An exposed protein surface that mixes greasy side chains with charged ones poses a chemical problem: a binder has to cover the first kind without stranding the second away from water. The largely helical site considered here, on a bacterial AraC family transcriptional regulator, had that character, and the binder was a nanobody. All structures and outcomes below were predicted by computation, and none was checked by experiment.

Target sequence: MANARMKLFLRYIHDHYTEHISLADIAKSANVSESETLRCFKLCMQMTPYRYLLELRLERAAKLLRETDEPVTNIADMVGFSQVSYFGKCFKTKTGYSPKEYRE

Starting nanobody: QVQLQESGGGLVQAGGSLRLSCAASGYTFGILRMGWYRQAPGKEREFVAAIDVAGDTKYADSVKGRFTISRDNAKNTVYLQMNSLKPEDTAVYYCAASRSLIGSFDYWGQGTQVTVSS

In silico complex, binder last:
Amino acid sequence: MANARMKLFLRYIHDHYTEHISLADIAKSANVSESETLRCFKLCMQMTPYRYLLELRLERAAKLLRETDEPVTNIADMVGFSQVSYFGKCFKTKTGYSPKEYRE
Amino acid sequence: QVQLQESGGGLVQAGGSLRLSCAASGYTFGILRMGWYRQAPGKEREFVAAIDVAGDTKYADSVKGRFTISRDNAKNTVYLQMNSLKPEDTAVYYCAASRSLIGSFDYWGQGTQVTVSS
Repeated sequence: MANARMKLFLRYIHDHYTEHISLADIAKSANVSESETLRCFKLCMQMTPYRYLLELRLERAAKLLRETDEPVTNIADMVGFSQVSYFGKCFKTKTGYSPKEYRE
Repeated sequence: QVQLQESGGGLVQAGGSLRLSCAASGYTFGILRMGWYRQAPGKEREFVAAIDVAGDTKYADSVKGRFTISRDNAKNTVYLQMNSLKPEDTAVYYCAASRSLIGSFDYWGQGTQVTVSS
């Protein structure tokens, strides 16, 4: 049950990560409560939906940095960050490199 | 902590196939990002393939079309199907895992030897 619900949650997040996503949106994707959604993420992923979304956005940005010539500011927007400075900070925290360094 | 155990390595003739397995065990009860690296004698360890928690795959250019990574999420086990093997694929193959979607892998296996004879 938890594995089947996680597939629906992750599908929804992967399809919509460039947009604003609420916990309610994620919960609706599997027709369960927000509490059950949080429980499933803790049980199956040992992380919150918010952390998962952040890490997904950063992972997609890493791909774009290596696979395209898009400016860093555009990449931040393309993966759902509203502030480039926050994107840069998070990216460096998770990868050890700034977005510019990672591309090089 | 997570412990990784590789299996399936061995000696195979060029053009042959081999299937590696890596089982994750320990105190985790969750879906892991998992992957394979390899290290040939005298070379640095290099990326081979990875599968994220959602099942999306990534491959090194040198193995695309020949190797396939897959997983069994219920067992936290990842597989590497290696087809059309070449002598240059000879290496120790390491399983890697992380709970994070991005960044370095945190857990590593001890490796399994793959030898491809000409």

Residues are numbered sequentially along each chain, not by an antibody scheme. Each trial altered the binder and was compared with the working design, the best found up to that point.

## Trial 1: positions 31 and 101

Ile31 to Pro was paired with Leu101 to Asp. Ile31, in CDR1, grazed target Cys44 and Met45. Leu101, in CDR3, packed against target Tyr52, Glu55 and Leu56 and made a backbone hydrogen bond to Glu55.

The modelled interface deteriorated sharply, leaving no reliable pose. A carboxylate beside Glu55 was probably unfavorable, though proline could also have distorted CDR1.

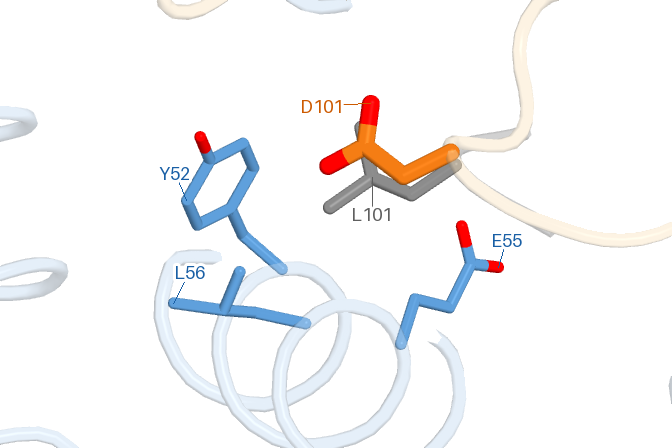
Leu101 to Asp, overlaid on the earlier pose near target Tyr52, Glu55 and Leu56, with the old side chain gray, the new one orange and target residues blue. Dashes in these pictures mark polar contacts in a single prediction; the description keeps to bonds found in a majority of the models.

## Trial 2: position 30

The substitution was Gly30 to Glu, where glycine lightly touched target Cys44 and Gln46.

The variant came out behind in the prediction and could not be placed confidently. In this setting, the loop may have lacked room or a partner for a long, charged side chain.

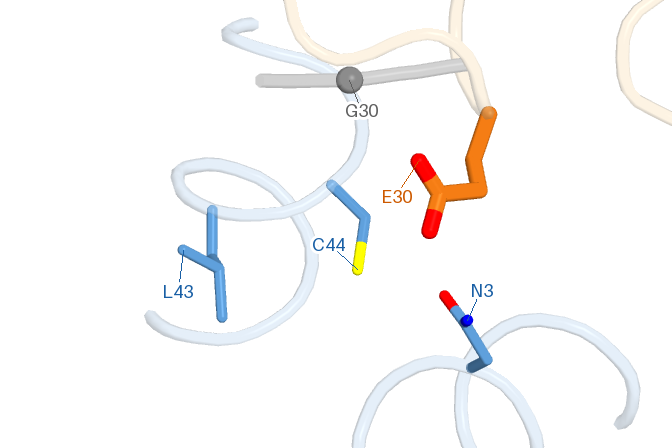
Gly30 to Glu, overlaid on the earlier pose near target Asn3, Leu43 and Cys44.

## Trial 3: position 52

Asp52 to Lys reversed a CDR2 charge that lay close to the like charge of target Glu59.

This was predicted to diminish binding. Lysine did form a salt bridge with Glu59, but the pose shifted. Despite some new CDR1 contacts, the binder lost packing on target Leu43 and Tyr52 and a salt bridge to target Arg60, which apparently outweighed the gains.

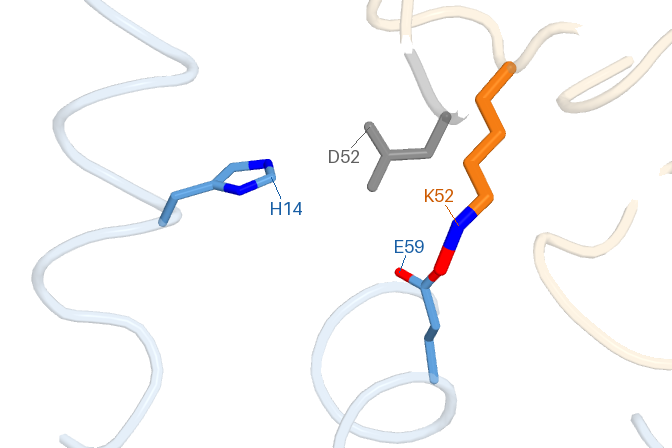
Asp52 to Lys, with target His14 and Glu59.

## Trial 4: positions 29 and 100

Phe29 to Val accompanied Ser100 to Arg. Phe29 rested on target Leu43, while Ser100 hydrogen-bonded to target Arg51.

The pair fell far behind in the prediction, with no dependable pose. Arginine may have crowded and repelled Arg51, but the loss of the Phe29 ring could also have mattered.

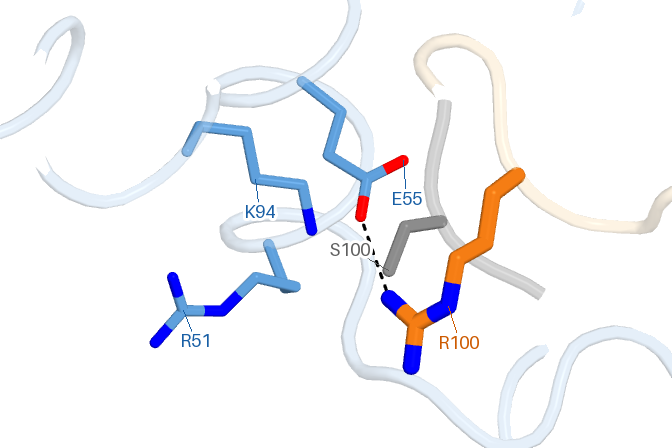
Ser100 to Arg, with target Arg51, Glu55 and Lys94.

## Trial 5: positions 54 and 101

Ala54 to Tyr and Leu101 to Tyr introduced two rings. Ala54, in CDR2, packed on target His14, and Leu101 on target Tyr52, Glu55 and Leu56.

Predicted binding diminished greatly, and no confident pose emerged. Either ring might have been too bulky for its place.

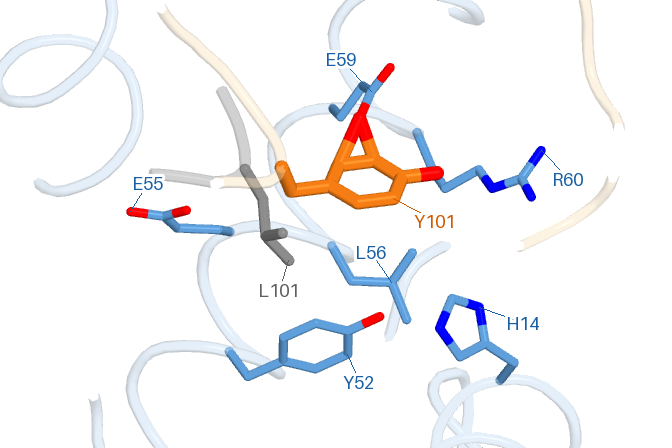
Leu101 to Tyr, with target residues including Tyr52, Glu55 and Leu56.

## Trial 6: positions 31 and 99

Ile31 to Phe came with Arg99 to Phe. Ile31 only brushed target Cys44 and Met45, and Arg99 in CDR3 hydrogen-bonded to target Gln46.

The modelled interface improved, and this became the working design. Phe31 packed against target Asn3, Met6, Leu10, Cys44 and Met45, while Phe99 lay on Met45 and Gln46. The pose shifted, giving up contacts with target Leu43 and Arg60. Broader nonpolar burial probably paid for those losses, although neither substitution can be credited separately.

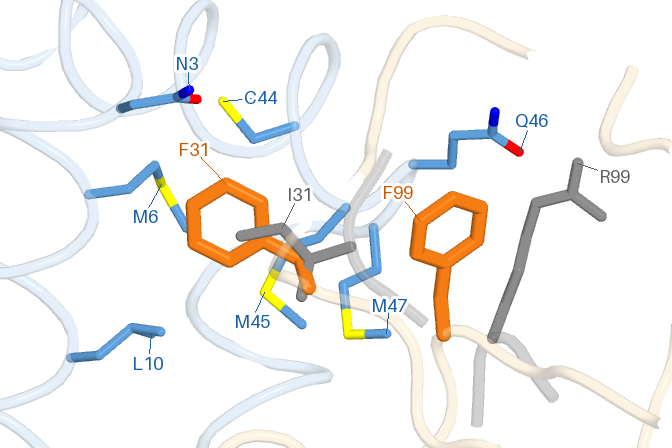
Ile31 to Phe and Arg99 to Phe, with target residues including Met6, Leu10, Met45 and Gln46.

## Trial 7: position 101

Leu101 to Tyr was now tried alone, replacing the leucine still seated against target Tyr52, Glu55 and Leu56.

The modelled interface deteriorated severely, with no trustworthy placement. Tyrosine was thus sufficient for a large setback, suggesting that this spot could not accommodate a long, rigid ring.

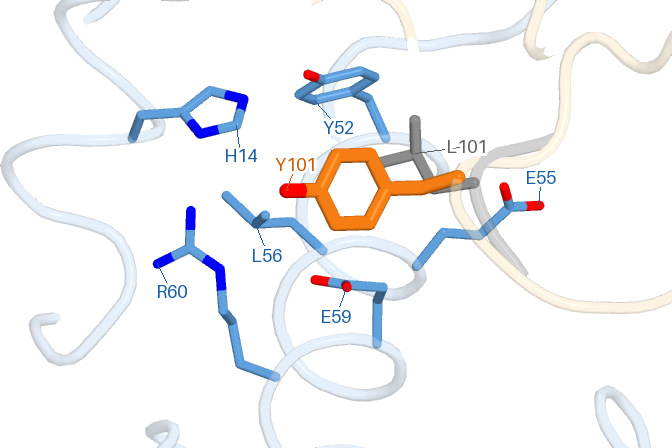
Leu101 to Tyr, overlaid on the earlier pose near target Tyr52, Glu55 and Leu56.

## Trial 8: position 30

Gly30 to Glu returned, this time next to Phe31. Glycine had no stable target contact in this design.

The substitution was predicted to boost binding and was kept. Glu30 formed a salt bridge with target Lys7. The shifted pose from trial 6 had plausibly brought that partner within reach, which would explain why the same substitution fared differently in trial 2.

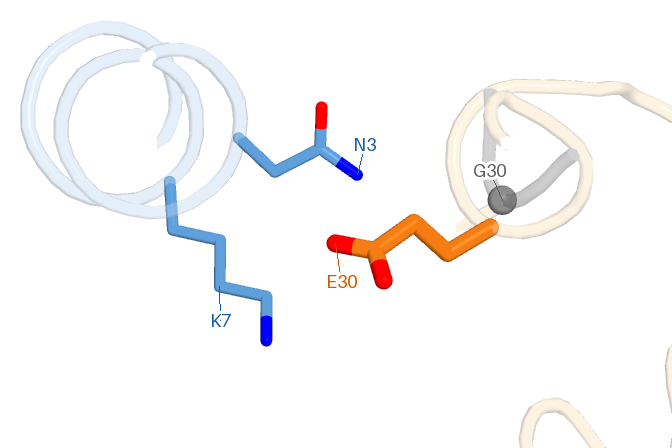
Gly30 to Glu, with target Asn3 and Lys7.

## Trial 9: positions 101 and 102

Leu101 to Arg was combined with Ile102 to Arg. Beside the leucine's patch around target Leu56, Ile102 packed on target Leu58, Glu59, Lys94 and Thr95.

The variant came out far behind in the prediction and had no convincing pose. Although target glutamates lay nearby, two long cations were probably poor replacements for compact nonpolar packing.

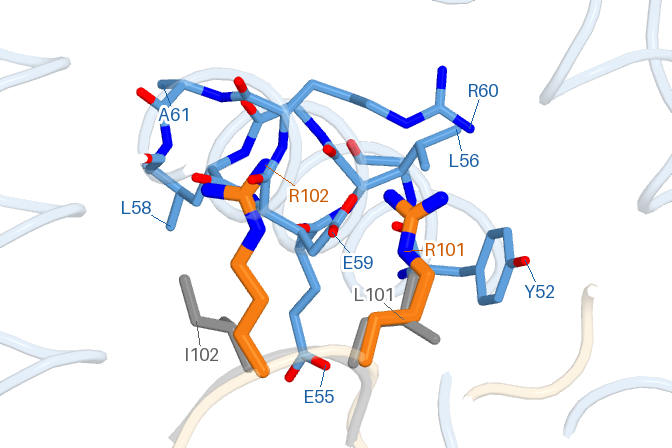
Leu101 to Arg and Ile102 to Arg, overlaid on the earlier pose near target Glu55, Leu56, Leu58 and Glu59.

## Trial 10: positions 56 and 101

The substitutions were Asp56 to Gln and Leu101 to Ile. Asp56, in CDR2, now had a salt bridge to target Lys63, and Leu101 retained its original contacts.

Predicted binding was essentially unchanged, so the working design stayed. Gln56 hydrogen-bonded to Lys63, while Ile101 preserved the leucine's contacts and added target Glu59. Similar size and chemistry probably made isoleucine acceptable.

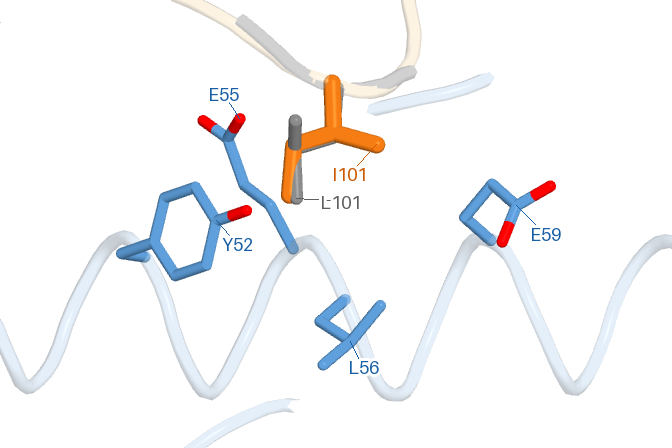
Leu101 to Ile, with target Tyr52, Glu55, Leu56 and Glu59.

## Trial 11: position 99

Phe99 to Thr replaced the ring lying on target Met45 and Gln46.

The modelled interface deteriorated. Threonine merely grazed target Met47. Binder Tyr27 moved onto Met45 and Gln46, but other CDR1 packing was lost. A small side chain apparently could not cover this surface as the ring had.

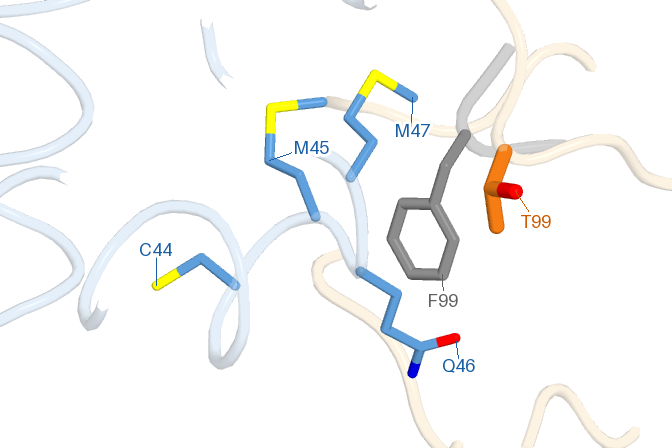
Phe99 to Thr, with target Cys44, Met45, Gln46 and Met47.

## Trial 12: positions 99 and 100

Phe99 to Ala was joined by Ser100 to Asp. The old residues supplied packing on target Met45 and Gln46 and a hydrogen bond to target Arg51, respectively.

A large loss of binding was predicted, with no reliable pose. Removing the ring probably contributed. Aspartate might have paired with Arg51 or been repelled by target Glu55, and its effect was not isolated.

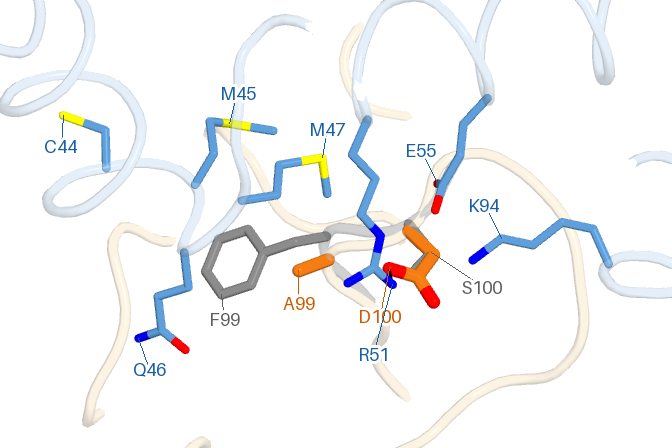
Phe99 to Ala and Ser100 to Asp, with target residues including Met45, Gln46, Arg51 and Glu55.

## Trial 13: position 107

Tyr107 to Leu altered a CDR3 residue in slight contact with target Gln46.

It came out behind in the prediction. Leucine made no lasting target contact, and binder Phe31 lost target Asn3 and Cys44 while gaining Lys7. Tyrosine may have supported the loops indirectly, but the contacts did not settle the cause.

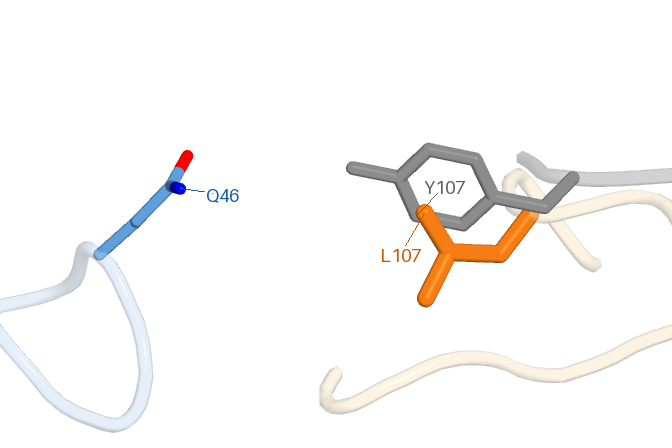
Tyr107 to Leu, with target Gln46.

## Trial 14: position 99

Phe99 to Pro again exchanged the side chain covering target Met45 and Gln46.

The change was predicted to diminish binding. Proline only skimmed target Met45 and Met47. As with threonine, lost coverage was a likely reason, perhaps compounded by a constrained backbone.

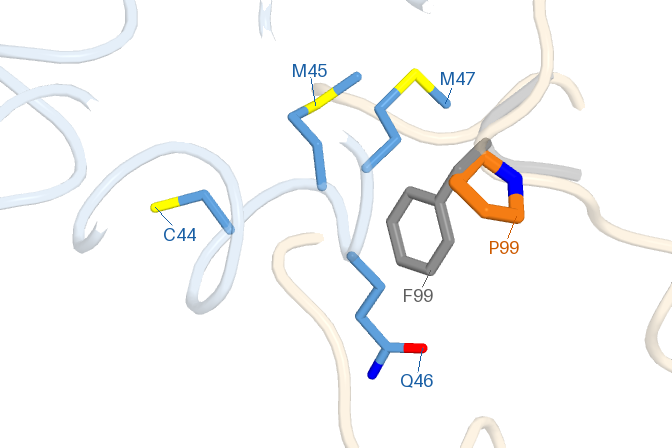
Phe99 to Pro, with target Cys44, Met45, Gln46 and Met47.

## Trial 15: position 27

Tyr27 to Leu changed a CDR1 residue that packed on target Leu43.

The modelled interface held about level, and the substitution was not kept. Leu27 made no consistent target contact, while binder Tyr107 gained a hydrogen bond to target Gln46. The Leu43 contact therefore seemed dispensable or easily offset.

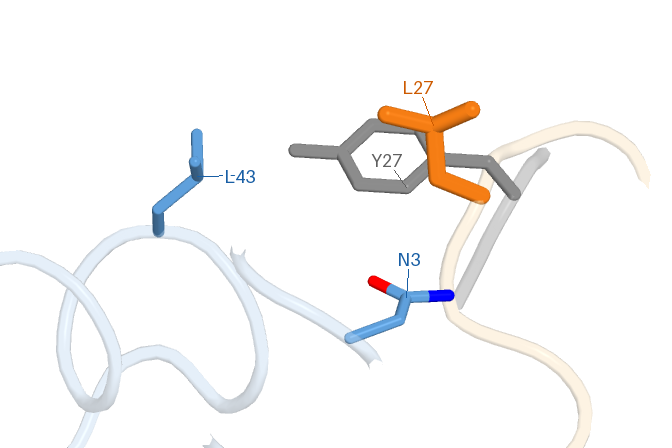
Tyr27 to Leu, with target Asn3 and Leu43.

## Trial 16: positions 29 and 52

Phe29 to Val was paired with Asp52 to Ser. By now, neither binder residue touched the target consistently.

The pair came out ahead in the prediction and was carried forward. Neither new residue made a stable contact, but binder Tyr27 left target Leu43 to pack on and hydrogen-bond with Gln46, and binder Thr28 lost target Cys44. The benefit may have been indirect, and the contacts did not clearly explain it.

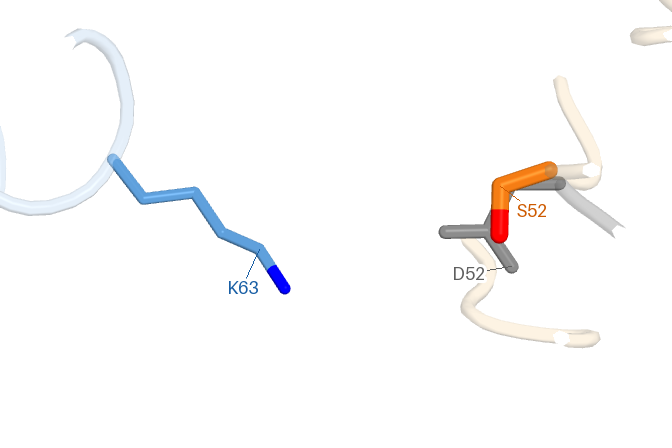
Asp52 to Ser, with target Lys63.

## What the target wanted

The best design overall came from trial 16 and carried Val29, Glu30, Phe31, Ser52 and Phe99. It stood far ahead of the start in the prediction, with a confidently modelled interface.

Final nanobody: QVQLQESGGGLVQAGGSLRLSCAASGYTVEFLRMGWYRQAPGKEREFVAAISVAGDTKYADSVKGRFTISRDNAKNTVYLQMNSLKPEDTAVYYCAASFSLIGSFDYWGQGTQVTVSS

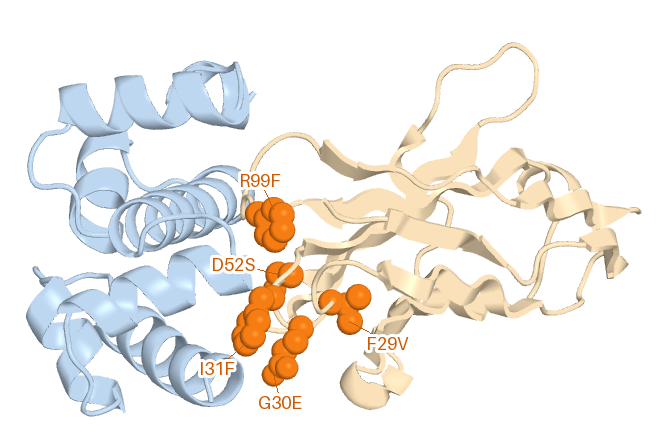
The final complex, with the target pale blue, the binder pale orange and side chains differing from the start as orange spheres.

CDR1 and CDR3 carried the interface. The predictions favored aromatic rings at binder positions 31 and 99, covering the target surface around Met6, Leu10, Met45 and Gln46. With those in place, they favored glutamate at 30, opposite target Lys7. Position 101 suited leucine or isoleucine against target Tyr52, Glu55 and Leu56. It was flanked by Ser100, hydrogen-bonded to target Arg51, and Ile102, packed around target Leu58. At the edge, tyrosine was preferred to leucine at 107, whereas position 27 was more forgiving.

The predictions argued against small residues at 99, tyrosine at 101 and lysine at 52. Charges at 100 to 102 also looked risky, though they were tried only in paired substitutions. Overall, the models favored well-fitted nonpolar packing, with a salt bridge added where the pose already offered a partner.